The target was a ferredoxin from Acidobacteriota.

Target sequence: MPGAFRFAGVMALVRVAAAADLGADSVLEVLVGDTPYAICNVGGKITALYGICPHRGGPLGQGAIAGQNVLCPWHAWEWNCATGVNDMDPSKKVAVCDLKIEGGEILLSLPD

Starting minibinder: MYIFNRDGYEFLVKIRKKGDEITFYIVVYKDDDDDEPIAFFKIKFKPEDDLEEELRKAVKEIIKELQ

The predicted pose of the binder on its target:
Amino acid sequence: MPGAFRFAGVMALVRVAAAADLGADSVLEVLVGDTPYAICNVGGKITALYGICPHRGGPLGQGAIAGQNVLCPWHAWEWNCATGVNDMDPSKKVAVCDLKIEGGEILLSLPD
Amino acid sequence: MYIFNRDGYEFLVKIRKKGDEITFYIVVYKDDDDDEPIAFFKIKFKPEDDLEEELRKAVKEIIKELQ
């Protein structure tokens, strides 16, 4: 590849929400195509997780923030919003999705 | 974490404290549909009574909403 990669061919930035619409200690479900993501705001730090709970498929983005975790609304399983790690079993994890904030907009970095 | 049945519903409740504020995270199931909830609540308050009494009040109000 001549020159430097920025967002070449492997990853794309997808605008999913305005940062202003995601209040502190809130979680928002966004869909990219048919794929849900949980956008978490914990004390002003915005992170993103794959939006399907590994336990039984519950919609993480429709849950709530509990401390540093998103709490799934199906069975109250909790996943760290920054690392995706389960609060009770560190061998269990939901995938973390990279993001950036540009001009007040939340952009997910997703495979192209 | 508390799990109990009341008036044809099953409740799963997690409780978190932050200072003098209590948060209830409440998942509600119909007894015959335990895998997918019919409702989910996040309730923040500063308790006026003990924790058990506050939970009982919250559950009573939720059941009224669902009926």

All structures and binding outcomes here were computed, with each verdict resting on a predicted interface rather than a measurement.

The first round combined Glu10Ser and Glu36Ile, and the variant outperformed the starting binder in silico. Position 10, on the binder's second strand, had no steady target contact before or after. Loop position 36 packed against the target's Trp74 either way, but a hydrophobic isoleucine may have suited the indole ring better than a charged glutamate. Both substitutions entered the working design.

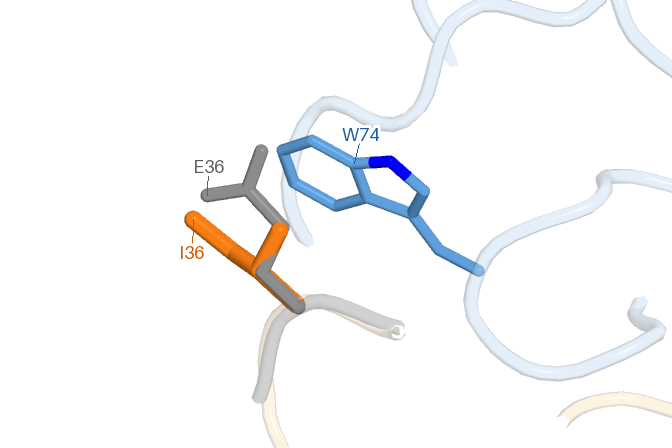
Glu36Ile beside Trp74, with the old side chain gray, the new one orange and target residues blue. The close-ups each come from a single predicted structure, whose polar contacts are dashed; the text counts only contacts that most of the models share.

With Asp35Glu and Phe40Gly in round two, predicted affinity fell sharply, and no reliable pose emerged. The binder's loop residue Asp35 had formed a salt bridge with the target's Arg56 and a backbone hydrogen bond to His75. Phe40, on the fourth strand, had covered the target's Gly63, Ala64, Leu71 and Pro73. Stripping away that ring seemed the likelier cause, although both changes came together.

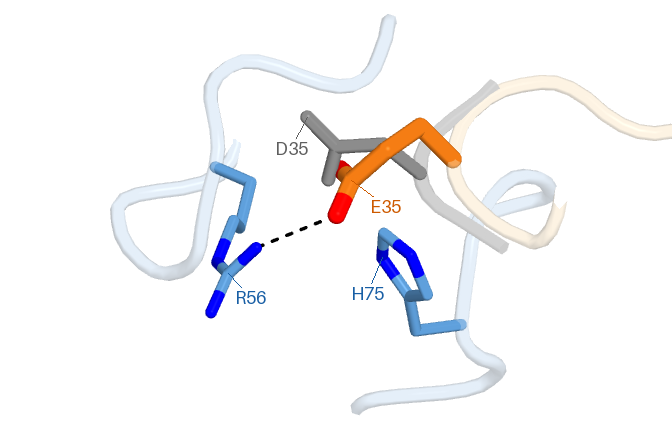
Asp35Glu with the target's Arg56 and His75.

Round three, Leu12Phe with Pro37Leu, also came out far behind in the prediction and could not be placed with confidence. Leu12, on the second strand, had rested against the target's His75, and Pro37 against its Trp74. Extra bulk or the loss of proline's hold on the loop could have disturbed that fit.

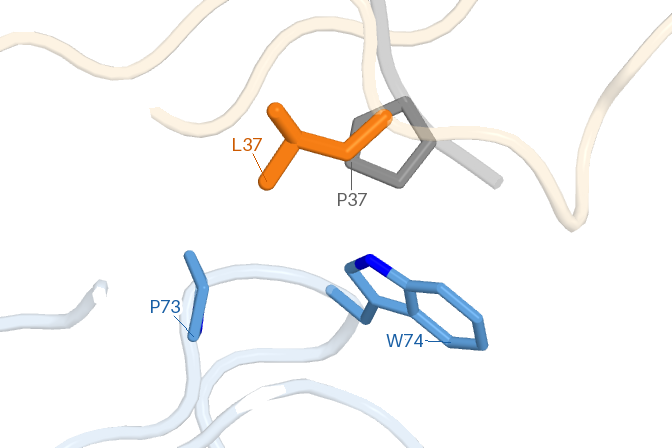
Pro37Leu, laid onto the earlier design's pose, with the target's Pro73 and Trp74.

Leu12Ile and Val27Ile underperformed in silico in round four. Ile12 only grazed the target's His75 and Ala76. On the third strand, Ile27 extended valine's contact with the target's Pro73 to Trp74, His75 and Ala76, while the binder's Lys14 reached the target's Leu71. These broader contacts did not explain the decline.

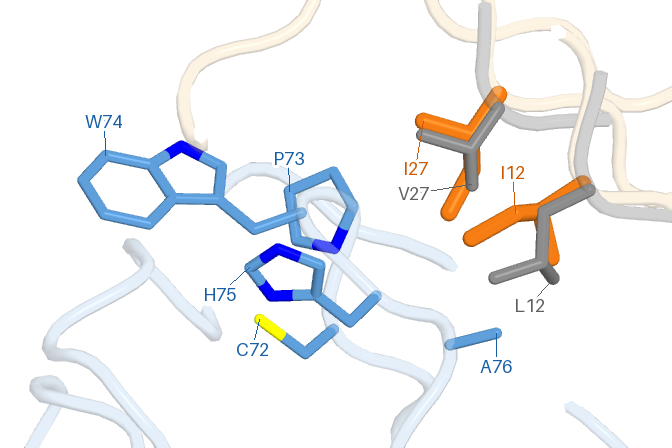
Val27Ile and Leu12Ile with the target's Pro73, Trp74, His75 and Ala76.

Round five introduced Ile36Pro and Lys42Val, and predicted affinity rose. Pro36 still packed on the target's Trp74. On the fourth strand, Val42 gave up lysine's hydrogen bond to the target's Ile65 backbone and merely brushed Ala64. The binder's Asp35 lost its hydrogen bond to the target's His75, but neighboring Asp34 now packed on that histidine and paired with Arg56. Consecutive prolines may have stiffened the loop in a useful shape, though neither substitution was tested alone. This became the working design.

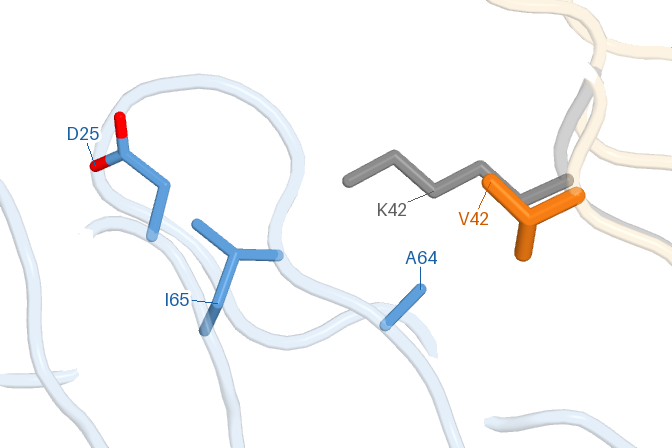
Lys42Val with the target's Asp25, Ala64 and Ile65.

Lys14Arg and Phe40Glu, in round six, gave what was expected to be a much weaker binder, without a dependable pose. Lys14, on the second strand, had packed on the target's Ala76, hydrogen-bonded to its backbone and formed a salt bridge with Glu78. Arginine preserved the charge but changed its geometry, while glutamate brought a charge to the nonpolar patch that Phe40 had covered.

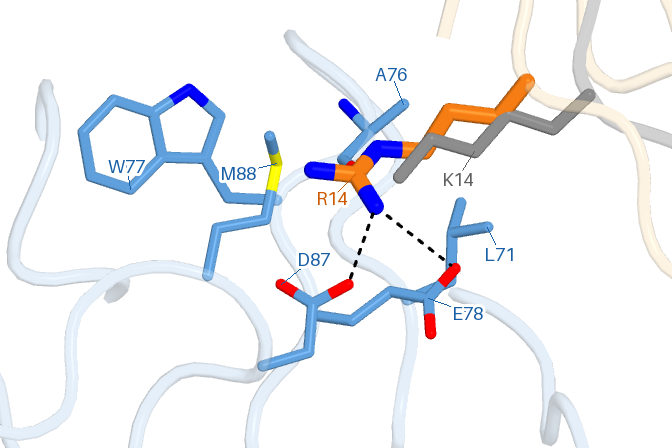
Lys14Arg with the target's Leu71, Ala76, Glu78 and Asp87.

Round seven paired Leu12Phe with Tyr29Phe and came out behind in the prediction. Leu12 had by now only skimmed the target, and Phe12 made no lasting contact. Tyr29, on the third strand, had hydrogen-bonded to the target's Trp74 backbone and packed on His75, whereas phenylalanine scarcely reached either. The binder's Val27 also lost the target's Pro73, and Asp34 its salt bridge and packing, suggesting that the hydroxyl had helped seat this region.

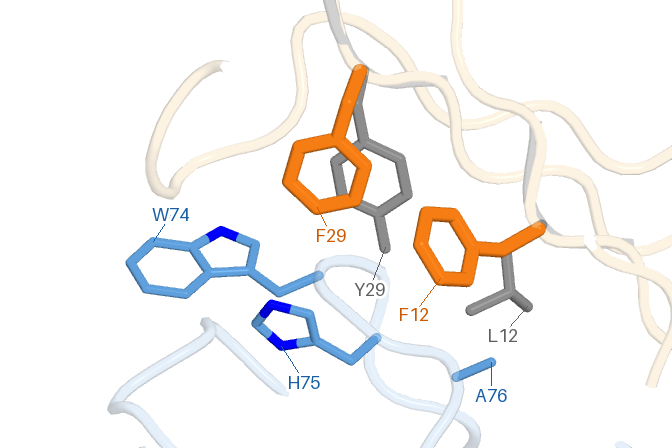
Tyr29Phe and Leu12Phe with the target's Trp74, His75 and Ala76.

Phe4Val and Phe41Tyr left predicted affinity essentially unchanged in round eight. These positions, on the first and fourth strands, had no steady target contact in either form. The salt bridge from the binder's Asp35 to the target's Arg56 disappeared at no evident cost. The working design stayed as it was.

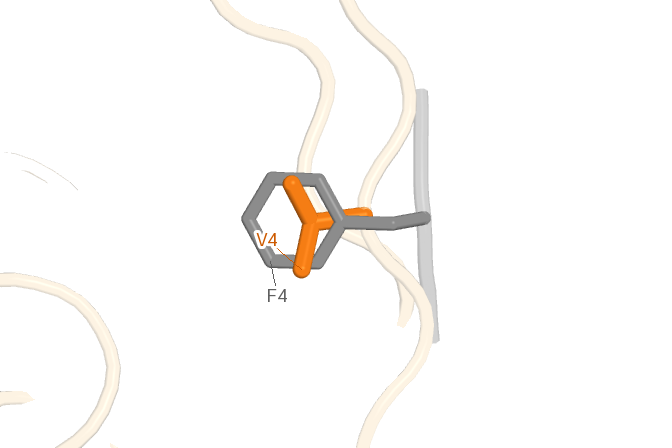
Phe4Val, with no target residue close enough to be drawn.

In round nine, Tyr29Gln with Val42Leu underperformed in silico. Leucine, like valine, only brushed the target's Ala64. Glutamine, although able to donate hydrogen bonds, did not reproduce tyrosine's bond to the target's Trp74 or its packing on His75. The binder's Val27 and Asp34 lost packing too. Polarity without the ring's reach and rigidity appeared insufficient.

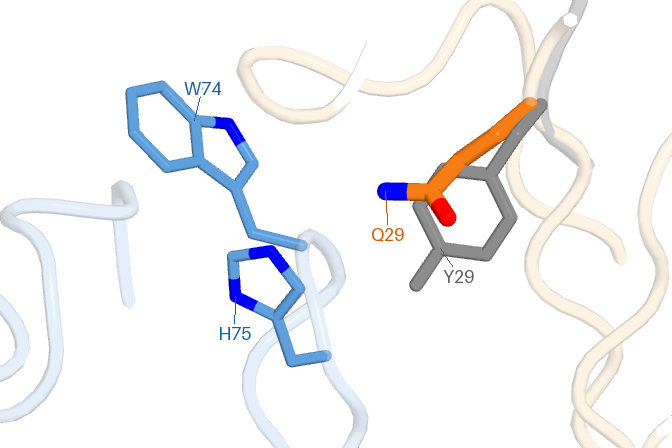
Tyr29Gln with the target's Trp74 and His75.

Round ten tried Tyr25Phe and Asp35Val, which drew roughly level in the prediction and were not retained. On the third strand, Phe25 kept tyrosine's packing across the target's Ala64, Ile65, Ala66 and Leu71 but lost the hydrogen bond to the Ile65 backbone. Val35 traded the salt bridge with the target's Arg56 for packing on Trp74, and the binder's Asp34 lost its contacts. Either these polar links mattered little or the new packing offset them.

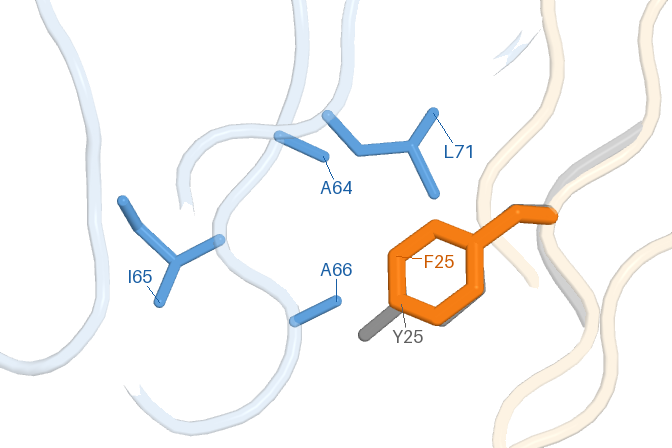
Tyr25Phe with the target's Ala64, Ile65, Ala66 and Leu71.

Predicted affinity dropped steeply in round eleven, with Lys14Arg and Phe40Ile, and the pose was again uncertain. Isoleucine kept position 40 hydrophobic but lacked the flat face that had spanned the target's Gly63 and Pro73. Because Arg14 was also present, as in round six, disruption of lysine's links to the target's Ala76 and Glu78 remained equally plausible.

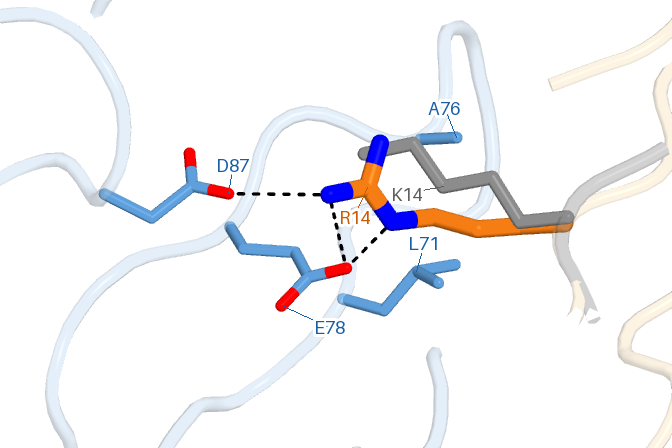
Lys14Arg with the target's Leu71, Ala76, Glu78 and Asp87.

Leu12Tyr and Pro36Val made round twelve's variant a weaker binder in the prediction. Tyr12 found no steady contact, while Val36 still packed on the target's Trp74. The binder's Asp35 regained its hydrogen bond to the target's His75, but Asp34 lost its packing there and its bridge to Arg56. This reversal of round five's rearrangement supported the idea that Pro36 shaped the loop.

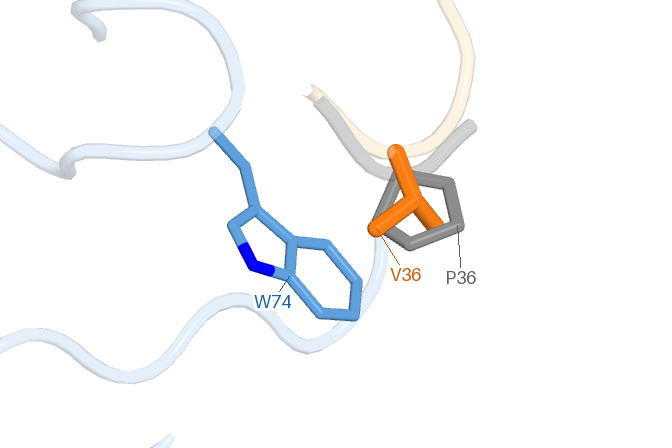
Pro36Val with the target's Trp74.

Round thirteen brought Val27Ser and Asp35Glu, and predicted affinity fell. Serine replaced valine's packing on the target's Pro73 with a hydrogen bond to its backbone. Glu35 kept the bridge to the target's Arg56 and packed on Arg56, Trp74 and His75, yet the binder's Tyr25, Tyr29 and Asp34 each lost some packing. The new contacts apparently did not repay the nonpolar fit given up.

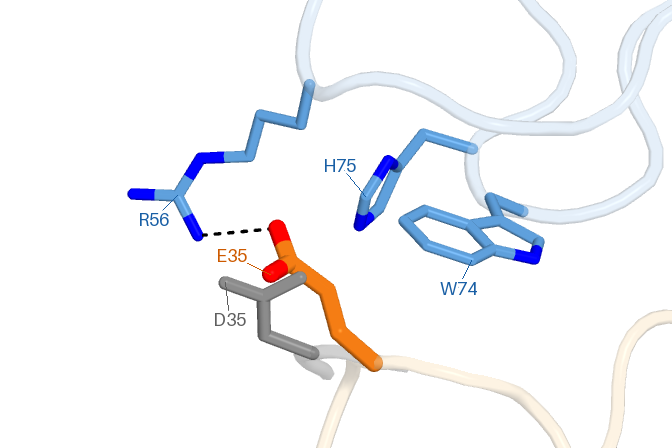
Asp35Glu with the target's Arg56, Trp74 and His75.

Leu12Ile with Pro37Gln underperformed by a wide margin in silico in round fourteen. Ile12 packed on the target's His75, and Gln37 touched Pro73 as well as Trp74. However, the binder's Tyr29 lost its hydrogen bond to the target's Trp74, and Asp34 came away from His75. Proline's control of the backbone may have mattered more than side-chain contact.

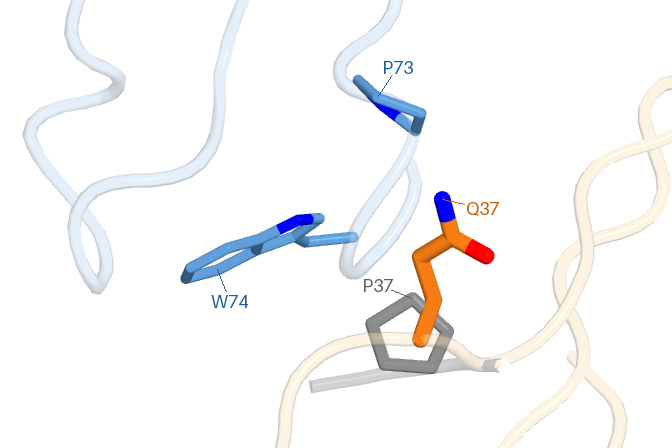
Pro37Gln with the target's Pro73 and Trp74.

Round fifteen's Leu12Asn and Tyr29Met came out behind in the prediction. Asparagine skimmed the target's His75 and Ala76 much as leucine had, but flexible methionine held none of tyrosine's contacts. Although the binder's Asp35 gained packing on the target's Trp74, Val27 and Asp34 lost contacts, as with the other replacements of Tyr29.

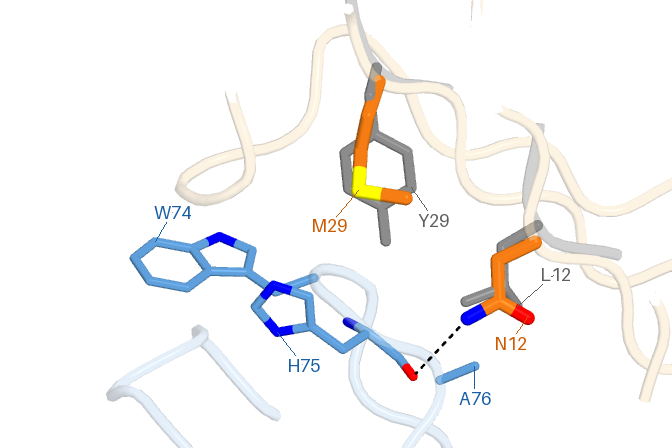
Leu12Asn and Tyr29Met with the target's Trp74, His75 and Ala76.

Arg16Lys and Tyr25Trp, in round sixteen, were expected to make a far weaker binder. Lys16, on the second strand, preserved the salt bridge to the target's Glu78. Trp25 retained the target's Ala66 and Leu71 but lost Ala64 and Ile65, hydrogen bond included, and the binder's Val27 left the target's Pro73. The indole was probably too large to lie as the smaller rings had.

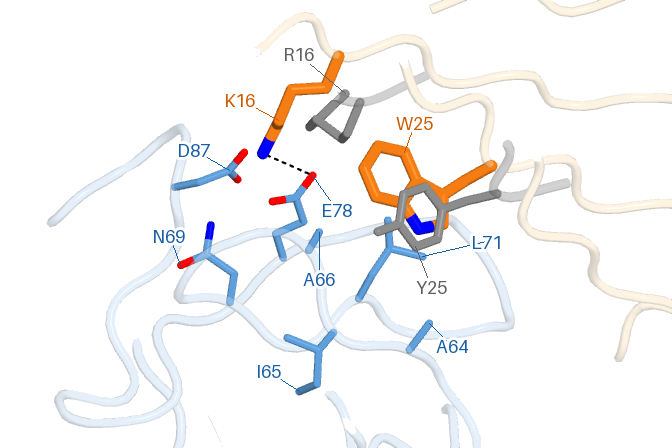
Tyr25Trp and Arg16Lys with the target's Ala64, Ile65, Ala66, Leu71 and Glu78.

In round seventeen, Pro37Tyr and Phe40Leu lowered predicted affinity greatly. Tyr37 packed on the target's Pro73 and Trp74, while Leu40 kept phenylalanine's partners except Ala64. The binder's Arg16 reached the target's Ala66 and Gly67, but Tyr29 lost its packing on His75 and Asp34 its polar links. A looser loop, thinner coverage of the nonpolar patch, or both could have been responsible.

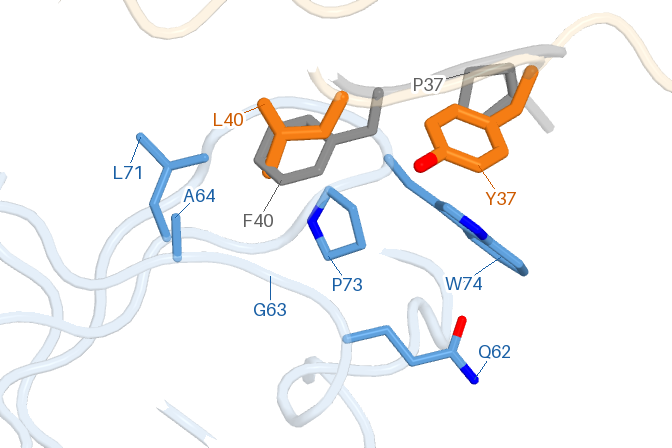
Phe40Leu and Pro37Tyr with the target's Gly63, Ala64, Leu71, Pro73 and Trp74.

Round eighteen, Leu12Glu with Lys14Met, fell far behind in the prediction and yielded no trustworthy pose. Methionine resembled lysine's hydrocarbon stem but lacked the ammonium group that had engaged the target's Ala76 backbone and Glu78. Glu12 also added negative charge nearby, which may have compounded the loss.

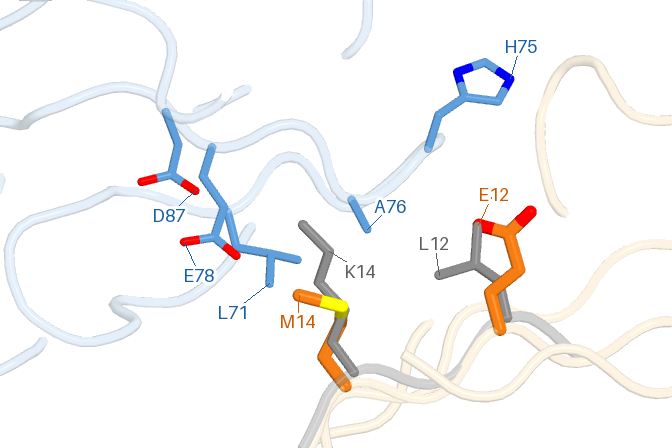
Lys14Met and Leu12Glu with the target's His75, Ala76, Glu78 and Asp87.

The best design overall was that of round five, carrying Glu10Ser, Glu36Pro and Lys42Val relative to the start. It far outperformed the starting binder in silico and had a confidently modelled interface.

Final sequence: MYIFNRDGYSFLVKIRKKGDEITFYIVVYKDDDDDPPIAFFVIKFKPEDDLEEELRKAVKEIIKELQ

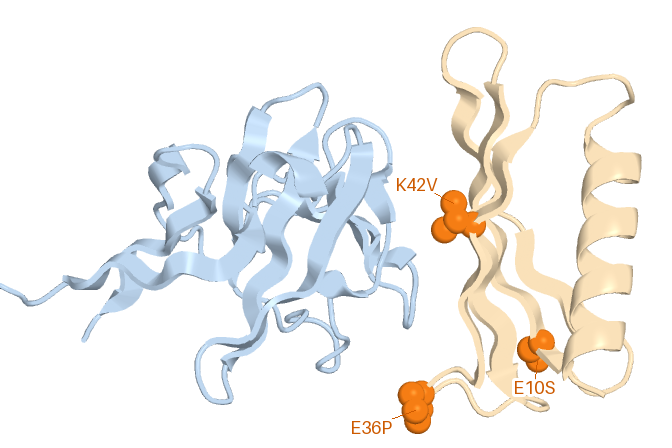
The whole final complex, with the target pale blue, the binder pale orange and side chains that differ from the start as orange spheres.

Although substitutions always came in pairs, the predictions favored a consistent pattern. On the binder's strands, they preferred Phe40 over the target's Gly63, Ala64, Leu71 and Pro73, tyrosine or phenylalanine at position 25 across Ala64 to Ala66, and a small nonpolar Val27 on Pro73. Tyr29 supplied both a ring for the target's His75 and a hydroxyl for the Trp74 backbone. The binder's Lys14 and Arg16 met the target's Glu78, with Lys14 also gripping Ala76, and its Lys18 paired with the target's Asp25. In the binder's loop, Pro36 and Pro37 were favored against the target's Trp74, while the salt bridges from Asp34 and Asp35 to Arg56 seemed more negotiable.

The predictions argued against replacing the binder's Lys14, Tyr29, Pro37 or Phe40, placing tryptophan at position 25, or making position 27 polar. No variant that replaced Leu12 kept pace either, despite that residue's light contact. Added contacts often accompanied a worse prediction, so preserving the fit of the rings and the shape of the loop appeared to count for more than touching more of the target.